The binder covers a surface of ribonuclease P/MRP protein subunit POP5 from Trichuris that is made of several strands, the neighbouring helices and the N-terminal loop.

The target sequence is: MVKVKFRYMLYQLLADPVDAKLDCNSIDIFRAISAAIRANFGEYGLGRCRHSLSVKVHDASTKVVVVRVEHKCARFLSVSIPFVNQIGRCAVTMKCIYVGGSMRSCAKAAIRYHREELTIRLPRSTPSDGKRLLQVLHNCSVK

The binder is a nanobody, which starts as: EVQLVESGGGVVQPGGSLRLSCVASRILADWHTMAWYRQTPGNQRDWLATIGQFGITDYADSVKGRFTVSRDNAKNTVYLQMNSLRPEDTALYYCRDEDDDYWGQGTLVTVSS

Co-folded model of the target and the binder:
Amino acid sequence: MVKVKFRYMLYQLLADPVDAKLDCNSIDIFRAISAAIRANFGEYGLGRCRHSLSVKVHDASTKVVVVRVEHKCARFLSVSIPFVNQIGRCAVTMKCIYVGGSMRSCAKAAIRYHREELTIRLPRSTPSDGKRLLQVLHNCSVK
Amino acid sequence: EVQLVESGGGVVQPGGSLRLSCVASRILADWHTMAWYRQTPGNQRDWLATIGQFGITDYADSVKGRFTVSRDNAKNTVYLQMNSLRPEDTALYYCRDEDDDYWGQGTLVTVSS
């Protein structure tokens, strides 16, 4: 029996302008990634990845996103996602934070990243934003 | 913990149809990939069909065109519609959550003249 191995890729969505709230959901992100794969690898690349591509948006205010794909397809995403510059109607880029083999490792990476971002941005953010993100990510990793 | 329960198996003649159901004990996240597998005696479980987020599907060549996977997230249920059944489709059919690696106990399909 062949076990499917996944890769979990943690991204931060970065708006233009930087402080804008992004009004996009998981299907908008899925479509943007799919379009980028098609542009870089054609229908062949998209056809190889599409069935295992899944998108989870953790928190509307921080727009931390996990993208999951079959391990063998991860290169199509890692090459293509840097070219994403629009999701839905929003000008946005996707910053890779972490790539791992489980949701648990992604949750740990998101916690580390968020703590570092809070330290850098303390004059402009509240500790409750950090706690809320950690709670959302904890709930997701338990599931 | 999630428990997956398959049902709808039975005995059918060649050329017939069956619809299998897989009910989850809890709401499954819509971004999870669900799959169907089957196993014949003495063999490994063979992948048949996958359904991912937004209803995106993929099929093994041996069942493409004959089998259709679908899901109803409101009912926590994944379906396998099996048409034009052949004796070679006789097997124990399993539902799987690919993300969390949960398996059902299986439902038996027998295709015989």

Residues are numbered sequentially along each chain, not by an antibody scheme. All structures here are predicted, and every verdict on binding is computed from them rather than measured. Each variant is made from the parent, the best design so far, and compared with it. Edits always refer to the binder.

## Variant 1

Problem: What happens with H32Y in CDR1 and I56R in CDR2?

Solution: The variant scores far below the parent, and no reliable complex is predicted. Binder His32 only grazes target Lys143, while binder Ile56 rests against target Arg50 and His51. An arginine there may be repelled by target Arg50, though the larger ring at position 32 could also be responsible.

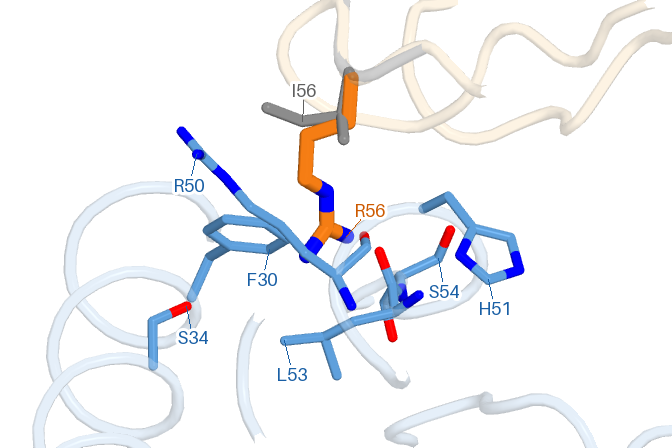
I56R is overlaid on the parent's pose near target Phe30, Arg50 and His51, with the old side chain gray, the new one orange and target residues blue. Dashes in these pictures mark polar contacts in a single prediction; some don't hold up in repeat predictions, and the text doesn't count them.

## Variant 2

Problem: How does the CDR1 edit W31I fare?

Solution: It is predicted to be strongly deleterious. Binder Trp31 lies against target Tyr8, Ser54, Lys56, Arg68 and Met103, with a backbone hydrogen bond to target Ser54. Isoleucine yields no dependable pose. Although hydrophobic, it probably cannot cover the area that the broad, flat indole does.

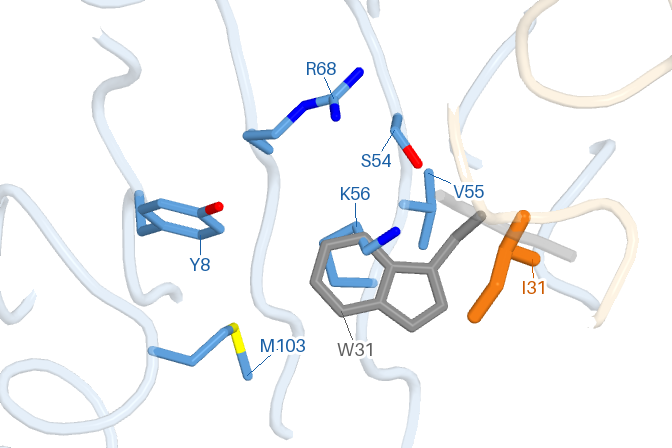
W31I is shown among target Tyr8, Ser54, Lys56, Arg68 and Met103.

## Variant 3

Problem: What does T50Y do in CDR2?

Solution: This variant is a better predicted binder and becomes the parent. Binder Thr50 hardly reaches target His51, whereas tyrosine packs against both His51 and Val4 of the target, plausibly filling a gap. Nearby, binder Ile56 gains target Phe30, binder Phe54 loses target Ser26, and binder Asp99 shifts its packing from target Arg68 to Phe6.

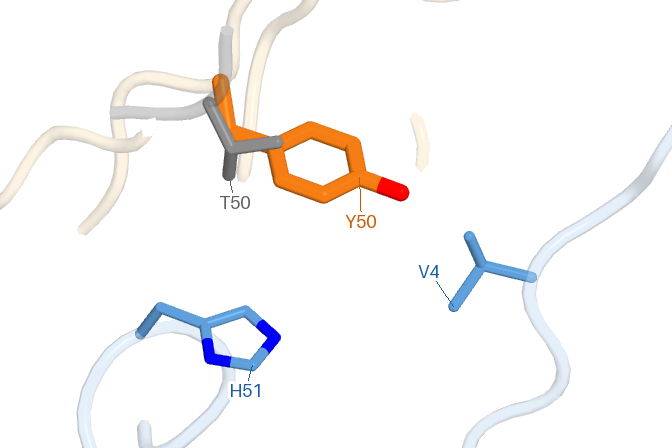
T50Y is shown with target Val4 and His51.

## Variant 4

Problem: What follows from pairing T33L in CDR1 with I56V in CDR2?

Solution: The pair scores above the parent, and both edits are kept. Binder Thr33 hydrogen-bonds to target Arg68; leucine trades that bond for packing on target Phe6 and His51. Binder Val56 keeps target Phe30 and Arg50 and also meets His51.

Elsewhere, binder Trp31 gains a backbone hydrogen bond to target Arg68, and binder Phe54 regains target Ser26. Binder Gln44 loses its bond to target Met1, and binder Asp99 loses contact with target Phe6 and Tyr8. Closer nonpolar packing may explain the net gain, but neither edit can be credited alone.

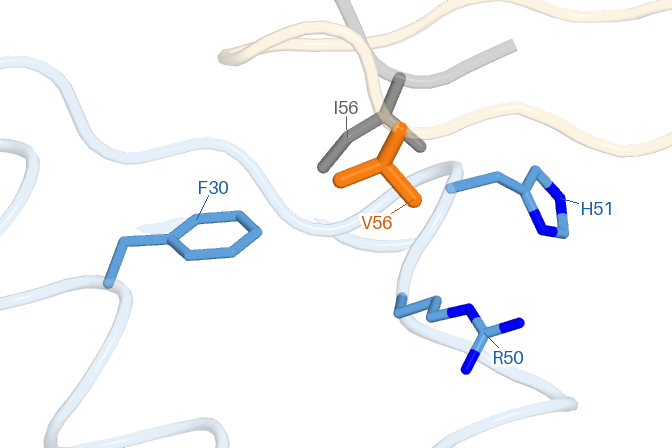
I56V is shown with target Phe30, Arg50 and His51.

## Variant 5

Problem: How do the adjacent CDR2 edits Q53L and F54A fare?

Solution: They give a far poorer predicted binder, with no trustworthy pose. Binder Gln53 packs on target Ser54 and hydrogen-bonds to the backbone of target Val55, while binder Phe54 covers target Ser26, Ile27 and Phe30. Leucine cannot make that bond and alanine lacks the ring, so either loss might account for the result.

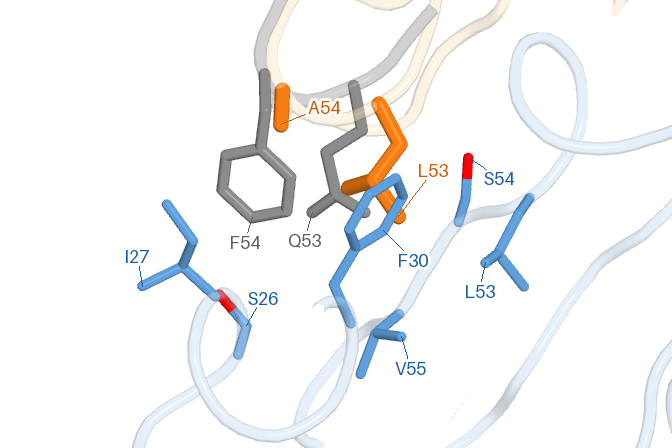
Q53L and F54A are overlaid on the parent's pose near target Ile27, Phe30, Ser54 and Val55.

## Variant 6

Problem: What is the effect of F54V in CDR2 with E98F in CDR3?

Solution: The combination is predicted to be highly deleterious, and the complex becomes uncertain. Valine probably covers less of target Ser26, Ile27 and Phe30 than binder Phe54 does. Binder Glu98 lies against target Val4 and Phe6, where a rigid ring may not fit. The two effects cannot be separated.

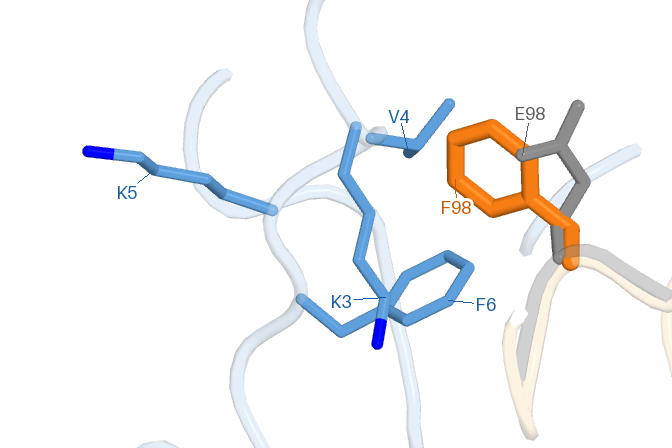
E98F is overlaid on the parent's pose beside target Lys3, Val4 and Phe6.

## Variant 7

Problem: What happens when CDR3 takes R96T and D101P?

Solution: The pair is predicted to be about neutral, so the parent stays. Binder Arg96 only brushes target Met1, Val2 and Lys3, and threonine makes no lasting contact. Binder Asp101 packs on target Lys3, which proline scarcely reaches. These contacts at the edge of the site appear to contribute little.

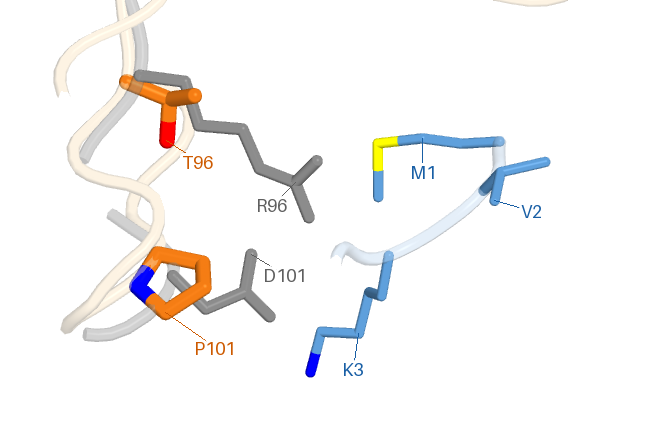
D101P and R96T are shown with target Met1, Val2 and Lys3.

## Variant 8

Problem: How does A29S in CDR1 fare alongside D58K in CDR2?

Solution: The variant scores above the parent and replaces it, carrying both edits forward. Binder position 29 has no consistent target contact before or after, and binder Lys58 packs on target His51 just as aspartate does. Binder Trp31 gains contact with target Val55. This might reflect a small adjustment of the loops, but the contacts do not reveal which edit helps.

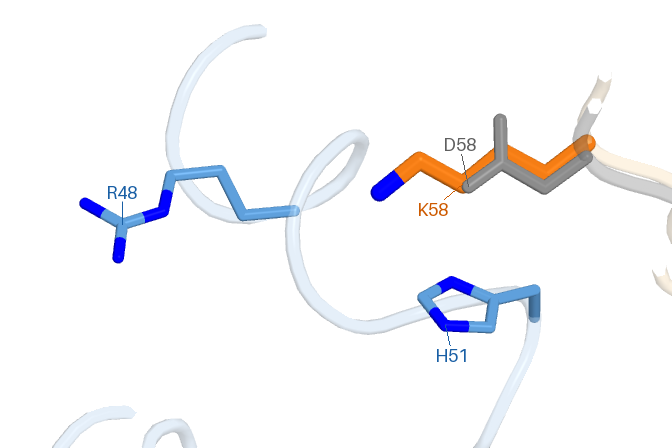
D58K is shown with target Arg48 and His51.

## Variant 9

Problem: What comes of L33E in CDR1 and Y50D in CDR2?

Solution: The result is a much poorer predicted binder that cannot be placed reliably. In the parent, binder Leu33 packs on target Phe6, His51 and Ser52, and binder Tyr50 on target His51. Acids at these positions would probably have to shed water, a cost that nearby target arginines may not repay.

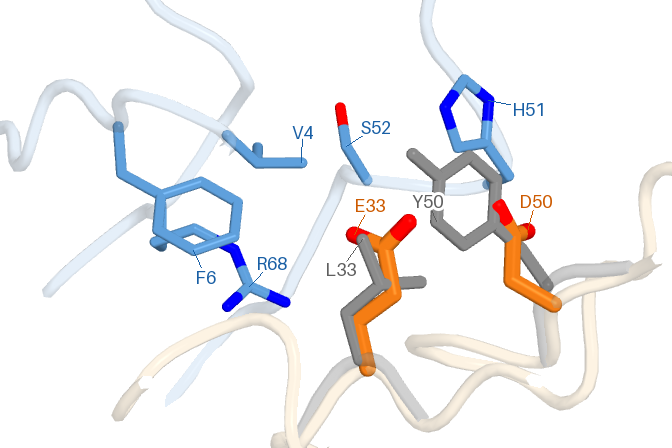
L33E and Y50D are overlaid on the parent's pose near target Phe6, His51, Ser52 and Arg68.

## Variant 10

Problem: What do D30W in CDR1 and Y50K in CDR2 do together?

Solution: They score well below the parent. Binder Asp30 grazes target Ser54, and tryptophan finds no stable partner. Binder Lys50 forms a salt bridge with target Glu70 in place of tyrosine's packing on target His51. Binder Trp31, Val56 and Glu98 also lose target Val55, Phe30 and Val4, respectively. Whichever edit causes these shifts, the new salt bridge does not appear to compensate.

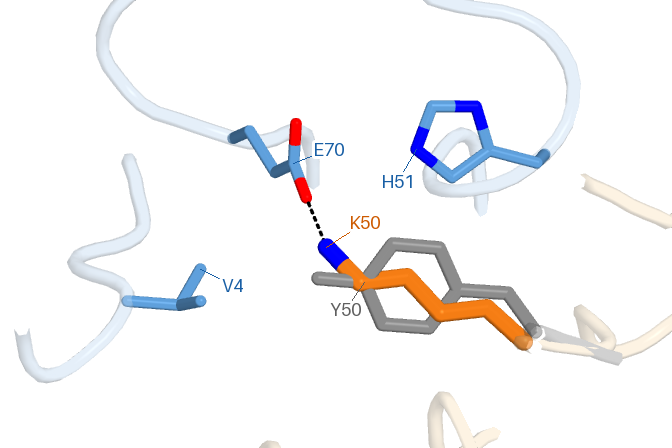
Y50K is shown with target Val4, His51 and Glu70.

## Variant 11

Problem: How does the design respond to L33D in CDR1 and V56D in CDR2?

Solution: The edits are predicted to be severely deleterious, leaving no credible pose. Binder Leu33 lies on target Phe6, His51 and Ser52, and binder Val56 on target Phe30, Arg50 and His51. Each aspartate would put a short, charged side chain beside a phenylalanine ring, and either could spoil the packing.

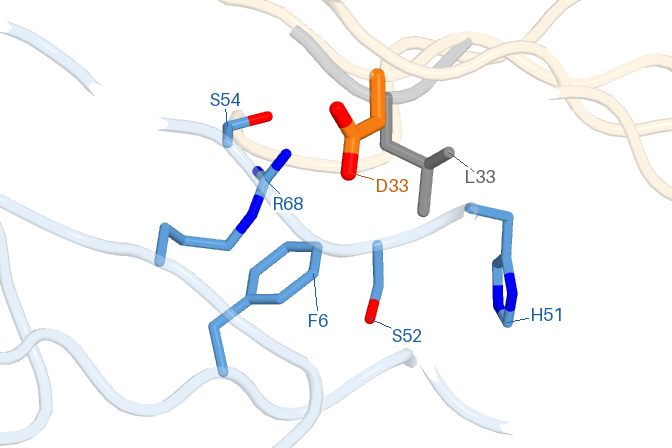
L33D is overlaid on the parent's pose near target Phe6, His51, Ser52 and Arg68.

## Variant 12

Problem: What is the effect of D99G in CDR3?

Solution: This edit alone makes a far poorer predicted binder. Binder Asp99 packs on target Phe6 and forms a salt bridge with target Arg68; with glycine, no convincing complex emerges. The likely cause is the loss of those interactions, perhaps compounded by a more flexible loop.

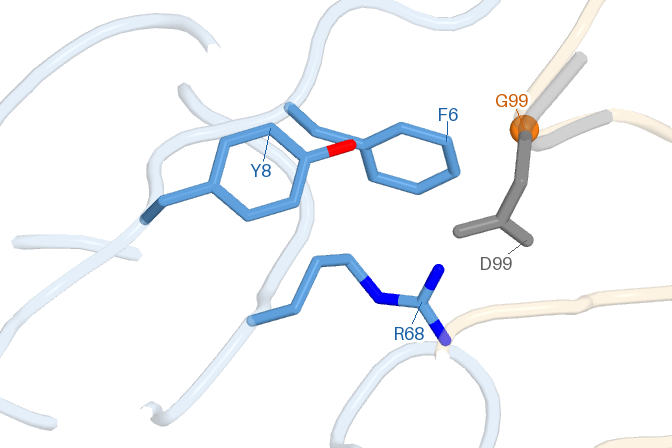
D99G is overlaid on the parent's pose beside target Phe6, Tyr8 and Arg68.

## Variant 13

Problem: How does Q53K fare in CDR2?

Solution: Lysine scores far below the parent's glutamine, and the pose is no longer dependable. Binder Gln53 sits against target Ser54 and hydrogen-bonds to the backbone of target Val55. A neutral amide can both donate and accept hydrogen bonds, which suits an exposed strand edge. Lysine can only donate, and its charge may be unwelcome here.

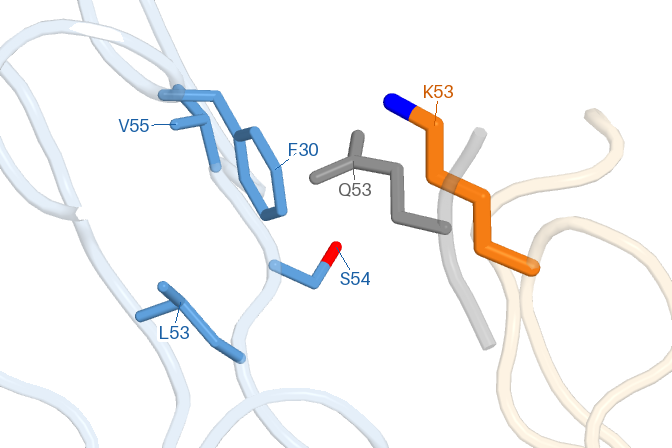
Q53K is shown with target Phe30, Leu53, Ser54 and Val55.

## Variant 14

Problem: What happens with Y50S and Q53R, both in CDR2?

Solution: Together they are predicted to be strongly deleterious, with no reliable placement. Serine removes the ring that binder Tyr50 sets against target His51, and arginine replaces the amide bonded to target Val55. Either could matter, though the result agrees with that of Q53K.

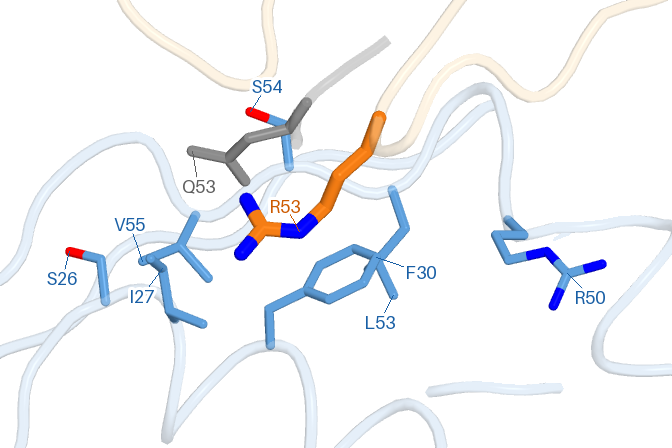
Q53R is shown near target Phe30, Arg50, Ser54 and Val55.

## Variant 15

Problem: What does L33T, which restores the starting residue in CDR1, do?

Solution: The variant is a much poorer predicted binder and lacks a trustworthy pose. Threonine is shorter and more polar than binder Leu33, and presumably fills the space by target Phe6, His51 and Ser52 less well. Yet earlier parents dock with threonine here, so the size of the drop may depend on the edits since adopted at binder positions 29, 56 and 58.

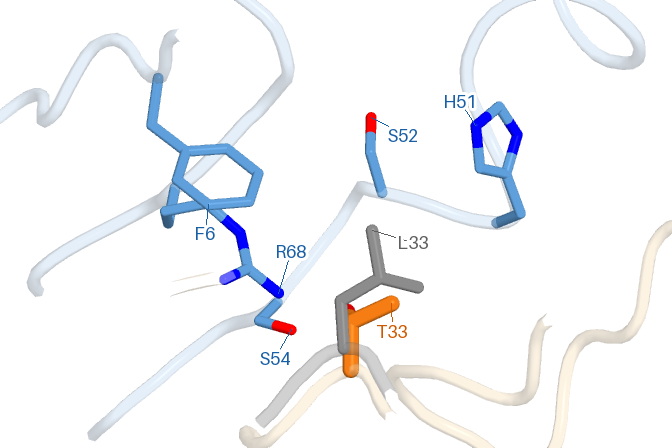
L33T is overlaid on the parent's pose near target Phe6, His51, Ser52 and Arg68.

## Variant 16

Problem: How do H32S in CDR1 and K58I in CDR2 fare?

Solution: The pair scores far below the parent. Binder His32 only skims target Arg68, serine makes no regular contact, and binder Ile58 still packs on target His51. The contacts do not explain so large a fall. Binder His32 may help shape CDR1, but it is never edited alone.

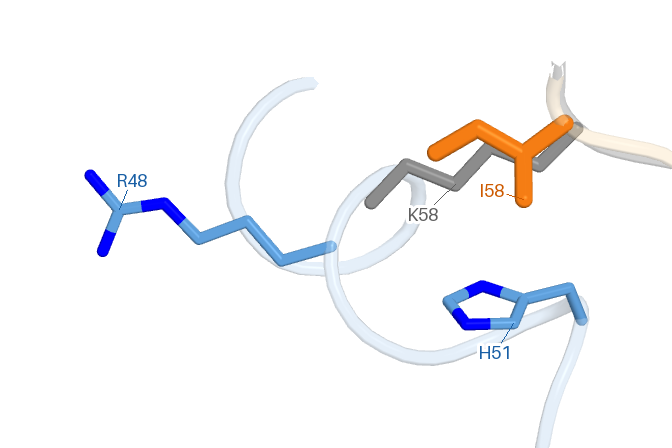
K58I is shown with target Arg48 and His51.

## Variant 17

Problem: What is the effect of V56Y in CDR2?

Solution: It is predicted to be roughly neutral and is not kept. Binder Tyr56 retains valine's packing on target Phe30 and Arg50 but not on His51, and binder Trp31 loses target Met103. The position seems to have room for a larger uncharged side chain without profiting from it.

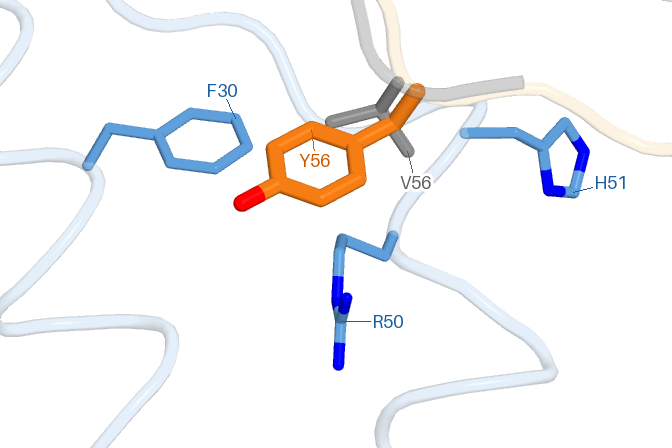
V56Y is shown with target Phe30, Arg50 and His51.

## Variant 18

Problem: What does E98N do in CDR3?

Solution: The variant scores about level with the parent, which stays. Binder Glu98 packs on target Val4 and Phe6, whereas asparagine only brushes these and target Tyr8. Binder Tyr50 picks up target Val4, while binder Arg45 and Asp101 lose their packing on target Met1 and Lys3, respectively. The negative charge at position 98 appears dispensable.

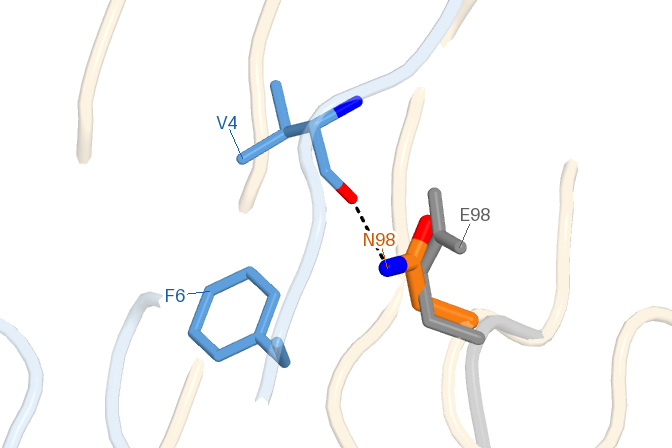
E98N is shown with target Val4 and Phe6, with the parent binder laid onto the variant's pose.

## The resulting design

The best design is variant 8, which carries A29S, T33L, T50Y, I56V and D58K. It is a far better predicted binder than the starting nanobody, and its interface is modelled with confidence.

Its sequence is: EVQLVESGGGVVQPGGSLRLSCVASRILSDWHLMAWYRQTPGNQRDWLAYIGQFGVTKYADSVKGRFTVSRDNAKNTVYLQMNSLRPEDTALYYCRDEDDDYWGQGTLVTVSS

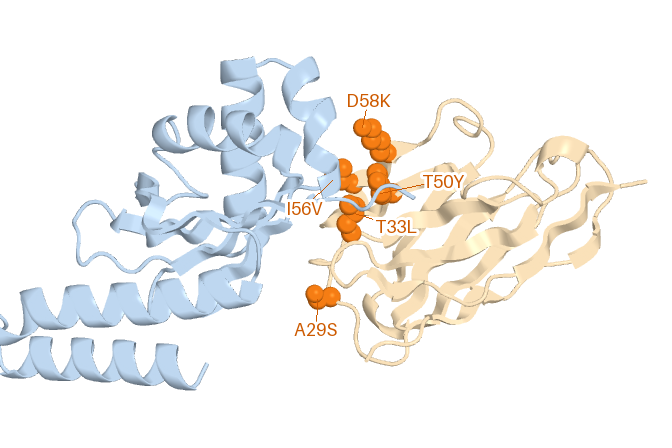
The whole final complex is shown with the target pale blue, the binder pale orange and the side chains that differ from the start as orange spheres.

## What this target wants

Single edits give the clearest evidence. The predictions favor a broad aromatic, Trp31, over the target patch around Tyr8, Ser54 and Arg68, and a neutral amide, Gln53, at the backbone of target Val55. They also favor an acid, Asp99, paired with target Arg68. Around target His51 they prefer the nonpolar Leu33, which also reaches target Phe6, and the aromatic Tyr50.

Paired edits suggest, less firmly, keeping binder Phe54 against target Ile27 and Phe30, along with binder His32 and Lys58. Binder position 56 accepts isoleucine, valine or tyrosine. There is more freedom near the target's N-terminus, where E98N and the R96T and D101P pair make little predicted difference.

The predictions argue against shrinking binder positions 31, 33 or 99, and against a positive charge at 53. Charges at binder positions 33, 50 and 56 also look unfavorable, although each is tested only alongside another edit. Despite the basic residues on this face of the target, the models favor close, mostly uncharged packing supported by well-placed polar bonds.